# Tuning a nanobody against a DUF2493 protein

The target is a DUF2493 domain-containing protein from Lentisphaerota, possibly just one domain of it. The nanobody's site spans the end of a strand, the loop that follows and a helix.

Target sequence: MKLGITGSRSITQFDFMPYFMMKDKDFRAFCRKHGLGRRKITKVISGGARGIDSIAFQTAASVGIRNQQFLPDRKIFPGKLVLKAFQERNMQIVDHCDILLAIWDGKSHGTKNTLAYARKVNKPAFLIRITRYNSLM

Starting nanobody: QVQLQESGGGLVQAGGSLRLSCAASGNISGIAIMGWYRQAPGKEREFVAGIVSSVTDYADSVKGRFTISRDNAKNTVYLQMNSLKPEDTAVYYCAAYDRLTGRYYWGQGTQVTVSS

Predicted complex (target, then binder):
């Protein structure tokens, strides 16, 4: 199955291996609930931003899972156009995946909006919420 | 492996109109943003207009006179230039951003010359 990734740019550490290898108990149960319980992750689809997107890309590459990124524009066009393009790529990630995995700090607007779109189009979305209190322990 | 081909440039009198076209070909599935830049003699290349989906933006110097549009079926972006002024004289370049490769593409340019 194709796994879509969305997550906060502020999160700099996360272990994707339990999810990519279908070893996390709660994620497996969620996949099973949506008819995906015996499927392997064959492709990881991410946004190419820093933080969660970057960690997901690097982890998938290290274990030989296919990667696809929808990269943000950083340079040529005005910010209004870049913002719209960013929103559209987030929708493309949701549309092209079988299941969305979201790693969210509870604050980032990009991750929140991507989750809202997934719910609107009935895409299964598994949310992991990471707070600063957890990272400071 | 995206090619951008501009057309529609030429010589026009002040107050006149031109329509530029930019056709994208090759592996275009990742093209997200398309737009127009221009470079007048002795000046730096400057943003003119851009489009993503239905969202547009313009340089202040062309607002109200220029309109950008996109035909997704033809993979073509248009720049309708009205009320042209001598200061609009430049080489106009099509530009595109591919979100799958992170690459920027430029056309060869088309000359627009506005005579007084």

Numbering is sequential along each chain, with no antibody scheme. Every structure and every change in binding described here is a computed estimate, not a measurement.

The target's F70 lies in the strand, L71 to P78 in the loop, and K80 to Q92 in the helix. All substitutions are in the nanobody, and each design is compared with the baseline, the best design so far.

## 1. Y97→T

In CDR3, Y97 hydrogen-bonds to the backbone of the target's L71 and P72 and rests against P72, D73 and F77. Carrying Y97→T, the nanobody is predicted to bind more weakly than the baseline, which stands. No reliable binding position emerges, perhaps because threonine cannot replace the ring's reach in this setting.

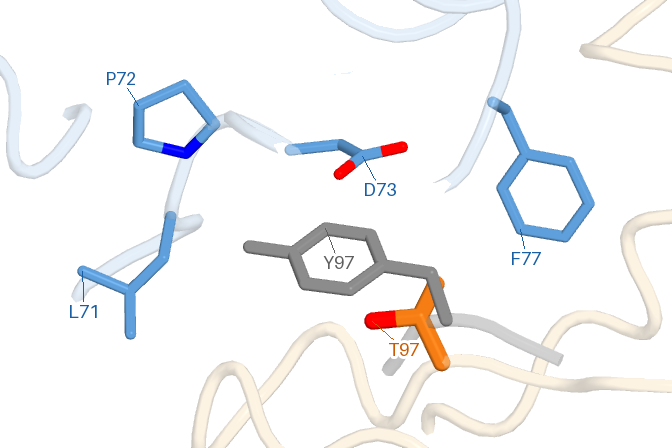
Y97→T overlaid on the baseline's pose near target L71, P72, D73 and F77, with the old side chain gray, the new one orange and target residues blue. Here and below, any dashes link polar atoms that lie close in one sampled model; the text follows the consensus of the predictions, so the two can differ.

## 2. I28→T, V52→L and Y97→T

I28 in CDR1 has no lasting target contact, V52 in CDR2 lies against the target's L81, K84 and A85, and Y97 meets its loop. Predicted binding after these substitutions improves, and all three enter the baseline.

T28 stays clear, while L52 touches the target's K84, A85 and E88. T97 hydrogen-bonds to D73 and packs against it, I76 and F77. The nanobody's R99 gains a salt bridge to D73, while its Y104 loses hydrogen bonds to D73 and R74. No single substitution can take the credit, but Y97→T evidently fares differently in company than alone.

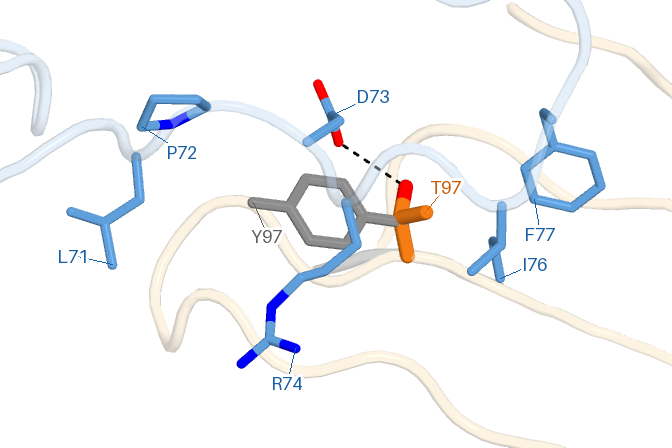
Y97→T beside target L71, P72, D73, R74, I76 and F77.

## 3. T97→S

T97 now offers the target's loop both a hydroxyl and a methyl group. The T97→S substitution lowers predicted affinity and is dropped. Serine keeps the hydrogen bond to D73 but loses the packing against D73, I76 and F77, suggesting that the methyl makes a useful nonpolar contact.

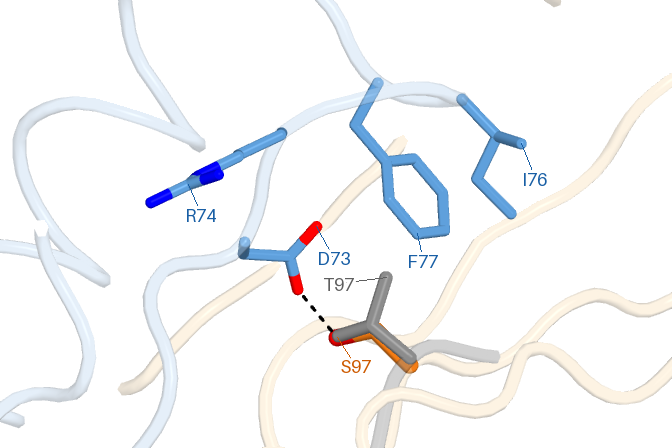
T97→S beside target D73, R74, I76 and F77.

## 4. G102→K

G102 in CDR3 only grazes the target's L71 and R74. The G102→K variant is predicted to bind worse, so glycine stays. Lysine does pack against both residues, but its positive charge near R74, or the loss of glycine's flexibility, may outweigh that contact.

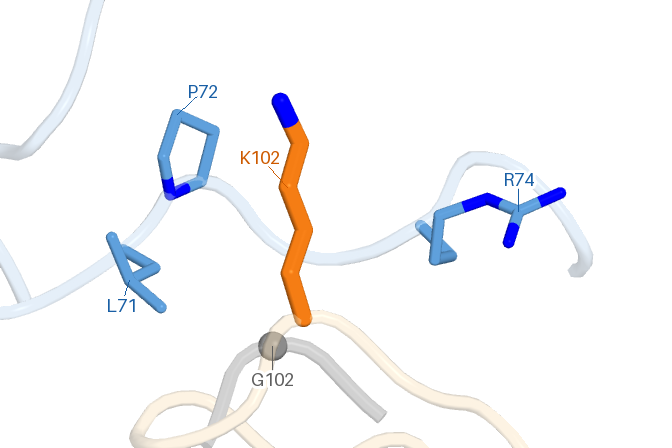
G102→K beside target L71, P72 and R74.

## 5. G35→T

G35, at the end of CDR1, brushes the target's F77. With G35→T, the nanobody's predicted hold is far looser, and the baseline stands. The variant has no dependable docked arrangement. Glycine probably leaves room for the F77 ring that a branched side chain would take away.

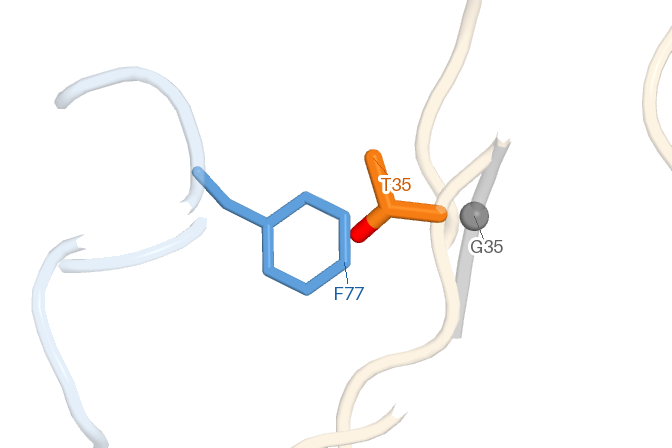
G35→T overlaid on the baseline's pose near target F77.

## 6. L52→W

L52 lies against K84, A85 and E88 on the target's helix. If L52→W is made, binding is expected to be much poorer, so leucine stays. The complex cannot be modelled with confidence, and tryptophan's double ring may be too large to sit against the helix.

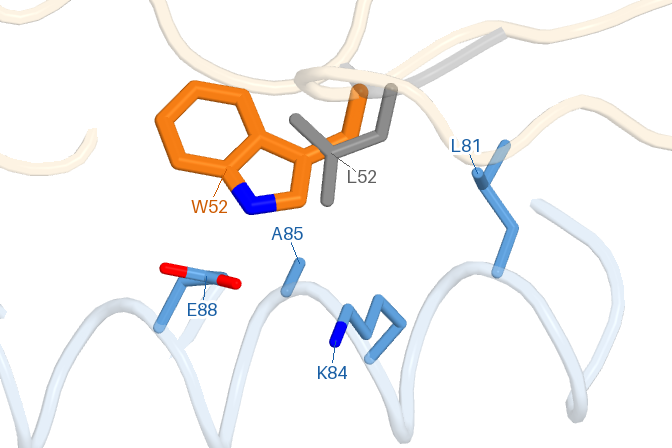
L52→W beside target L81, K84, A85 and E88.

## 7. V55→E

V55 in CDR2 touches the target's K80 and K84. Carrying V55→E, the nanobody roughly matches the baseline in predicted binding, and valine is kept. Glutamate touches K84, loses K80 and forms no salt bridge. Placing an acid near lysines does not guarantee a gain, possibly because water competes for the charges.

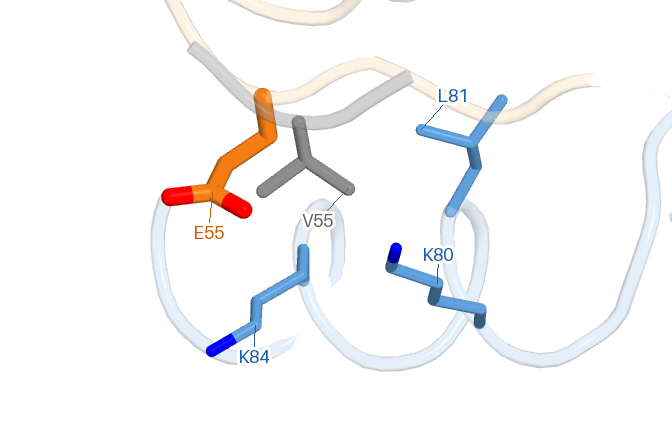
V55→E beside target K80, L81 and K84.

## 8. T97→M

T97 hydrogen-bonds to the target's D73 and nestles against I76 and F77. Predicted binding after T97→M falls sharply, with no trustworthy pose, and threonine stays. Methionine lacks the hydroxyl that both threonine and tyrosine use to bond with this loop, which may explain the loss.

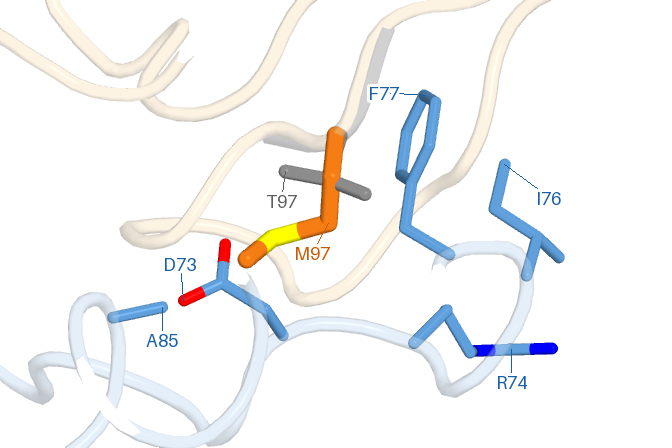
T97→M overlaid on the baseline's pose near target D73, R74, I76, F77 and A85.

## 9. Y104→V

Y104 in CDR3 leans on the target's R74 and I76. The Y104→V substitution boosts predicted affinity and joins the baseline.

Valine keeps both contacts, and the nanobody's I33 regains a contact with D73. Its R99, however, loses the D73 salt bridge and a hydrogen bond to the A85 backbone. A compact side chain may fit the loop more easily, though the contacts do not clearly explain the gain.

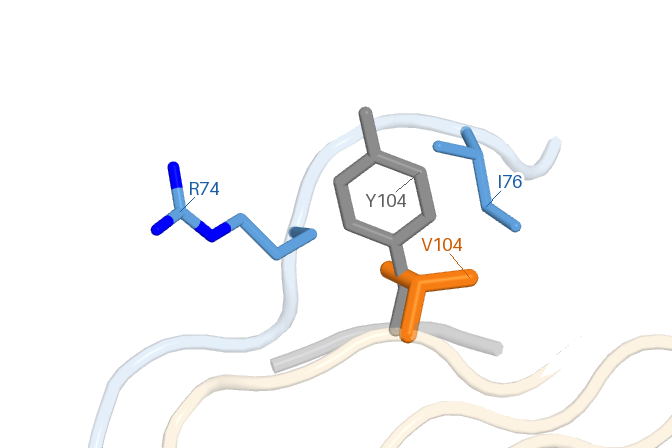
Y104→V beside target R74 and I76.

## 10. G50→M, L52→F and D57→Y

In CDR2, G50 skims the target's L81, L52 meets K84, A85 and E88, and D57 touches P78, K80 and L81. The variant with all three substitutions is predicted to bind far worse and is discarded. It finds no convincing placement. Each side chain grows, so crowding against the helix is plausible, but no one substitution can be blamed.

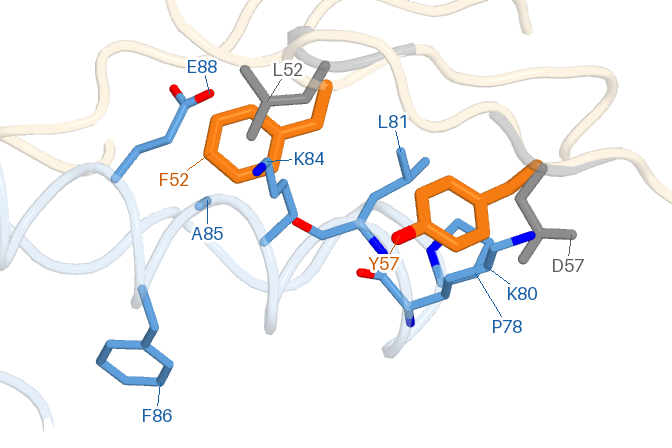
L52→F and D57→Y overlaid on the baseline's pose near target P78, K80, L81, K84, A85 and E88.

## 11. T56→V

T56 in CDR2 hydrogen-bonds through its backbone to the target's K80. With T56→V, the predicted hold is about as tight as before, and threonine is retained. Valine makes the same bond, which does not involve the side-chain hydroxyl.

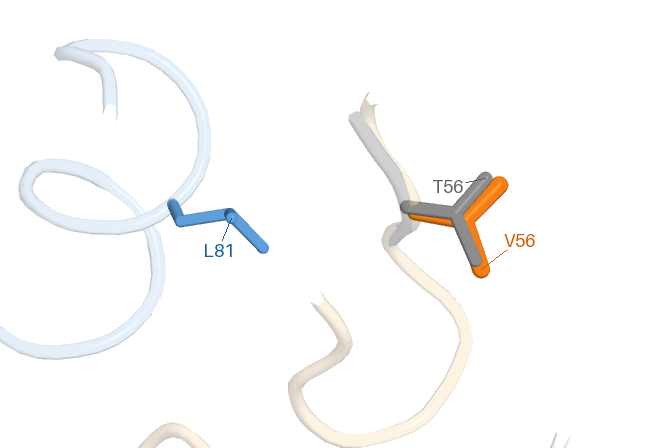
T56→V beside target L81.

## 12. G50→L, T97→S and T101→N

G50 lies just within reach of the target's L81, T97 engages D73, I76 and F77, and T101 in CDR3 grazes L71. If these substitutions are made, binding is expected to be far poorer, so none is kept. The pose becomes uncertain. T97→S was already unfavorable alone, and bulk at position 50 may add to the cost, but their shares cannot be separated.

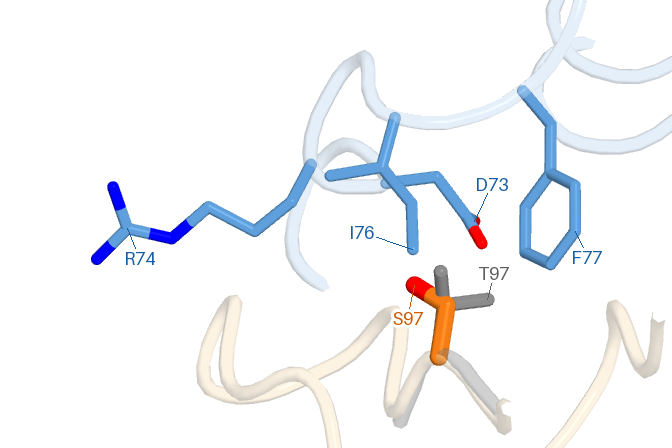
T97→S overlaid on the baseline's pose near target D73, R74, I76 and F77.

## 13. L52→N

L52 presents a nonpolar surface to the target's K84, A85 and E88. Carrying L52→N, the nanobody is predicted to bind much more weakly, and leucine remains.

Asparagine still touches K84 and E88 and adds a hydrogen bond to the L81 backbone, but loses A85. The nanobody's R99 even recovers its bonds to D73 and A85. Nonpolar cover on this patch of helix appears to matter more than these polar gains.

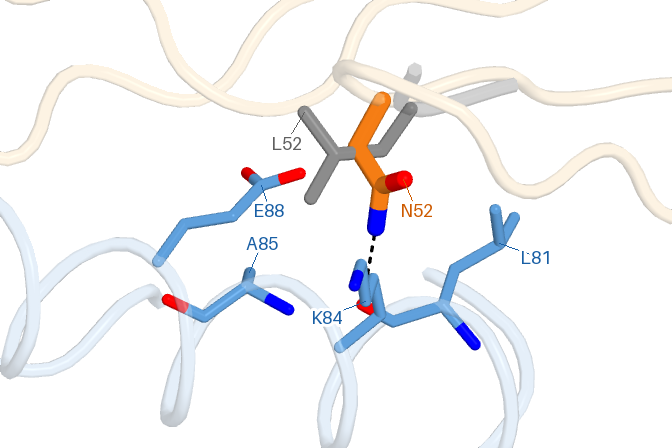
L52→N beside target L81, K84, A85 and E88.

## 14. A32→S

A32 in CDR1 makes only glancing contact with the target's D73. Predicted binding after A32→S improves, and serine enters the baseline. It hydrogen-bonds to D73, while the neighboring I33 loses its contact there. The hydroxyl probably gives the carboxylate a partner with little added bulk.

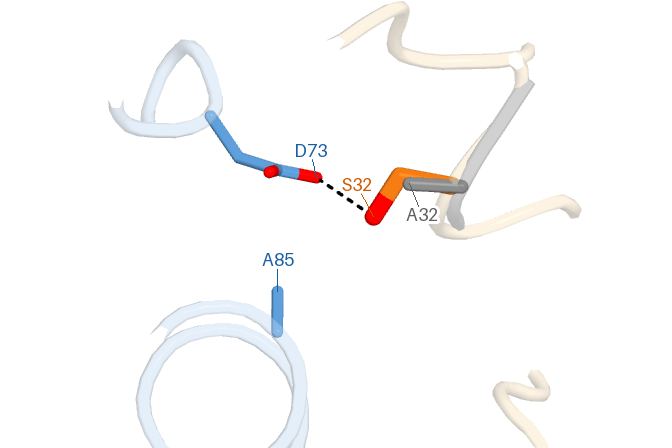
A32→S beside target D73 and A85.

## 15. G50→M, A95→D and L100→K

G50 brushes the target's L81, while in CDR3 A95 grazes I76 and F77 and L100 rests on F70. Together, the substitutions severely reduce predicted affinity and are dropped. No credible complex emerges. Charges now replace nonpolar groups facing nonpolar target residues, and position 50 is again enlarged, so any of the three could contribute.

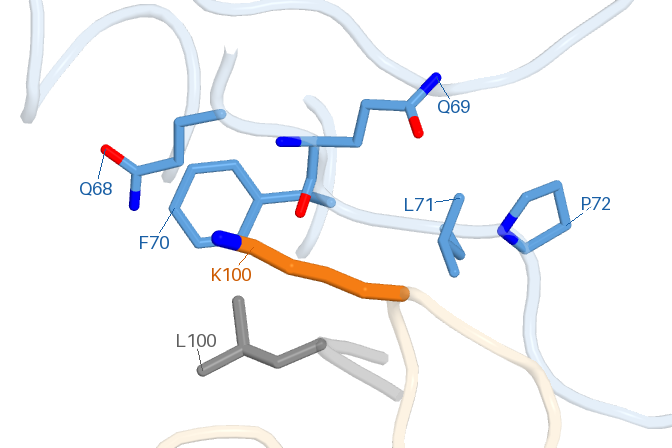
L100→K overlaid on the baseline's pose near target Q69, F70, L71 and P72.

## 16. S54→T

S54 in CDR2 makes no consistent contact with the target. The S54→T variant is predicted to bind about the same, and serine stays. Threonine also remains clear of the target. The neighboring S53 loses its hydrogen bond to the target's E88, apparently at little cost.

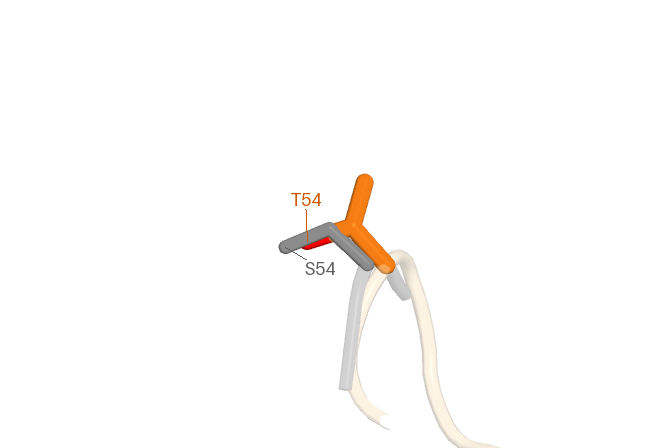
S54→T, with no target residue close enough to be drawn.

## 17. L52→F, V55→I and L100→Q

L52 meets the target's K84, A85 and E88, V55 touches K80, L81 and K84, and L100 lies on F70. With these substitutions the predicted hold is looser, and the baseline stands.

F52 and I55 keep their predecessors' partners, but Q100 leaves F70 and only skims L71. The nanobody's I33 gains contacts, while S53 loses its bond to E88 and R99 its packing against Q92. Losing cover on F70 is a plausible cause, though it is not isolated.

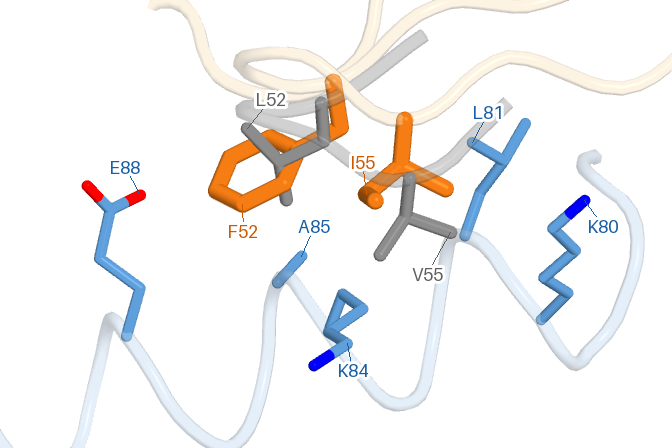
L52→F and V55→I beside target K80, L81, K84, A85 and E88.

## 18. R103→A

R103 in CDR3 has no persistent target contact. If R103→A is made, binding is expected to be comparable, and arginine is kept. Alanine makes no steady contact either, and the nanobody's W106 loses touch with the target's I76 without evident penalty.

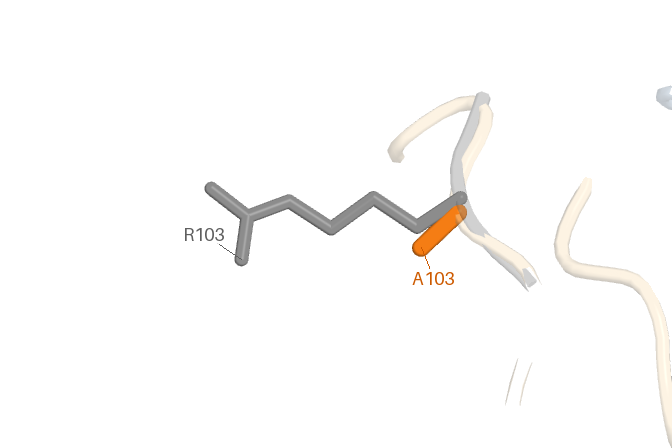
R103→A, with no target residue close enough to be drawn.

## What this target wants

The best design comes from step 14 and carries I28→T, A32→S, V52→L, Y97→T and Y104→V. Its interface is confidently modelled, and it is predicted to bind far better than the starting nanobody.

Final nanobody: QVQLQESGGGLVQAGGSLRLSCAASGNTSGISIMGWYRQAPGKEREFVAGILSSVTDYADSVKGRFTISRDNAKNTVYLQMNSLKPEDTAVYYCAATDRLTGRVYWGQGTQVTVSS

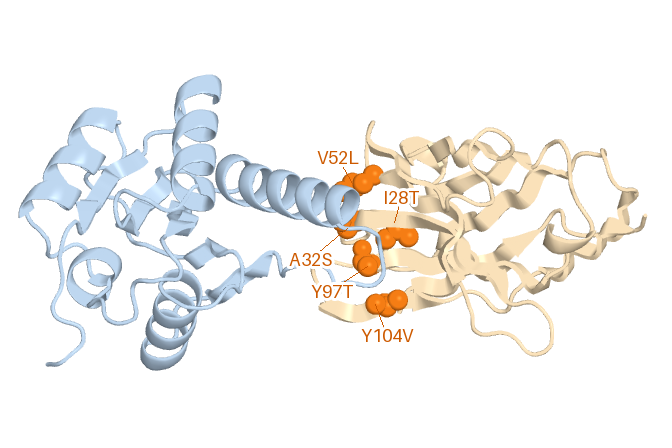
The whole final complex, with the target pale blue, the nanobody pale orange and side chains that differ from the start as orange spheres.

Along the target's loop, the predictions favor compact side chains: S32 and T97 offer hydroxyls to D73, T97 also packs against I76 and F77, and V104 meets R74 and I76. Threonine at 97 is favored only in the context of its accompanying substitutions. On the helix, the preference is for a medium-sized nonpolar residue, leucine, at position 52.

Other nanobody contacts persist without being tested singly. I33, Y37 and F47 surround the target's F77, and L100 covers F70. R99 pairs its backbone with L71, forms a salt bridge with E88 and hydrogen-bonds to Q92. Nanobody positions 54, 55, 56 and 103 tolerate the single substitutions tried.

The predictions argue against tryptophan or asparagine at 52, serine or methionine at 97, threonine at 35 and lysine at 102. Every design that enlarges G50 also fares far worse, though always with other changes. Overall, they favor small, well-placed polar groups and snug nonpolar packing over added bulk.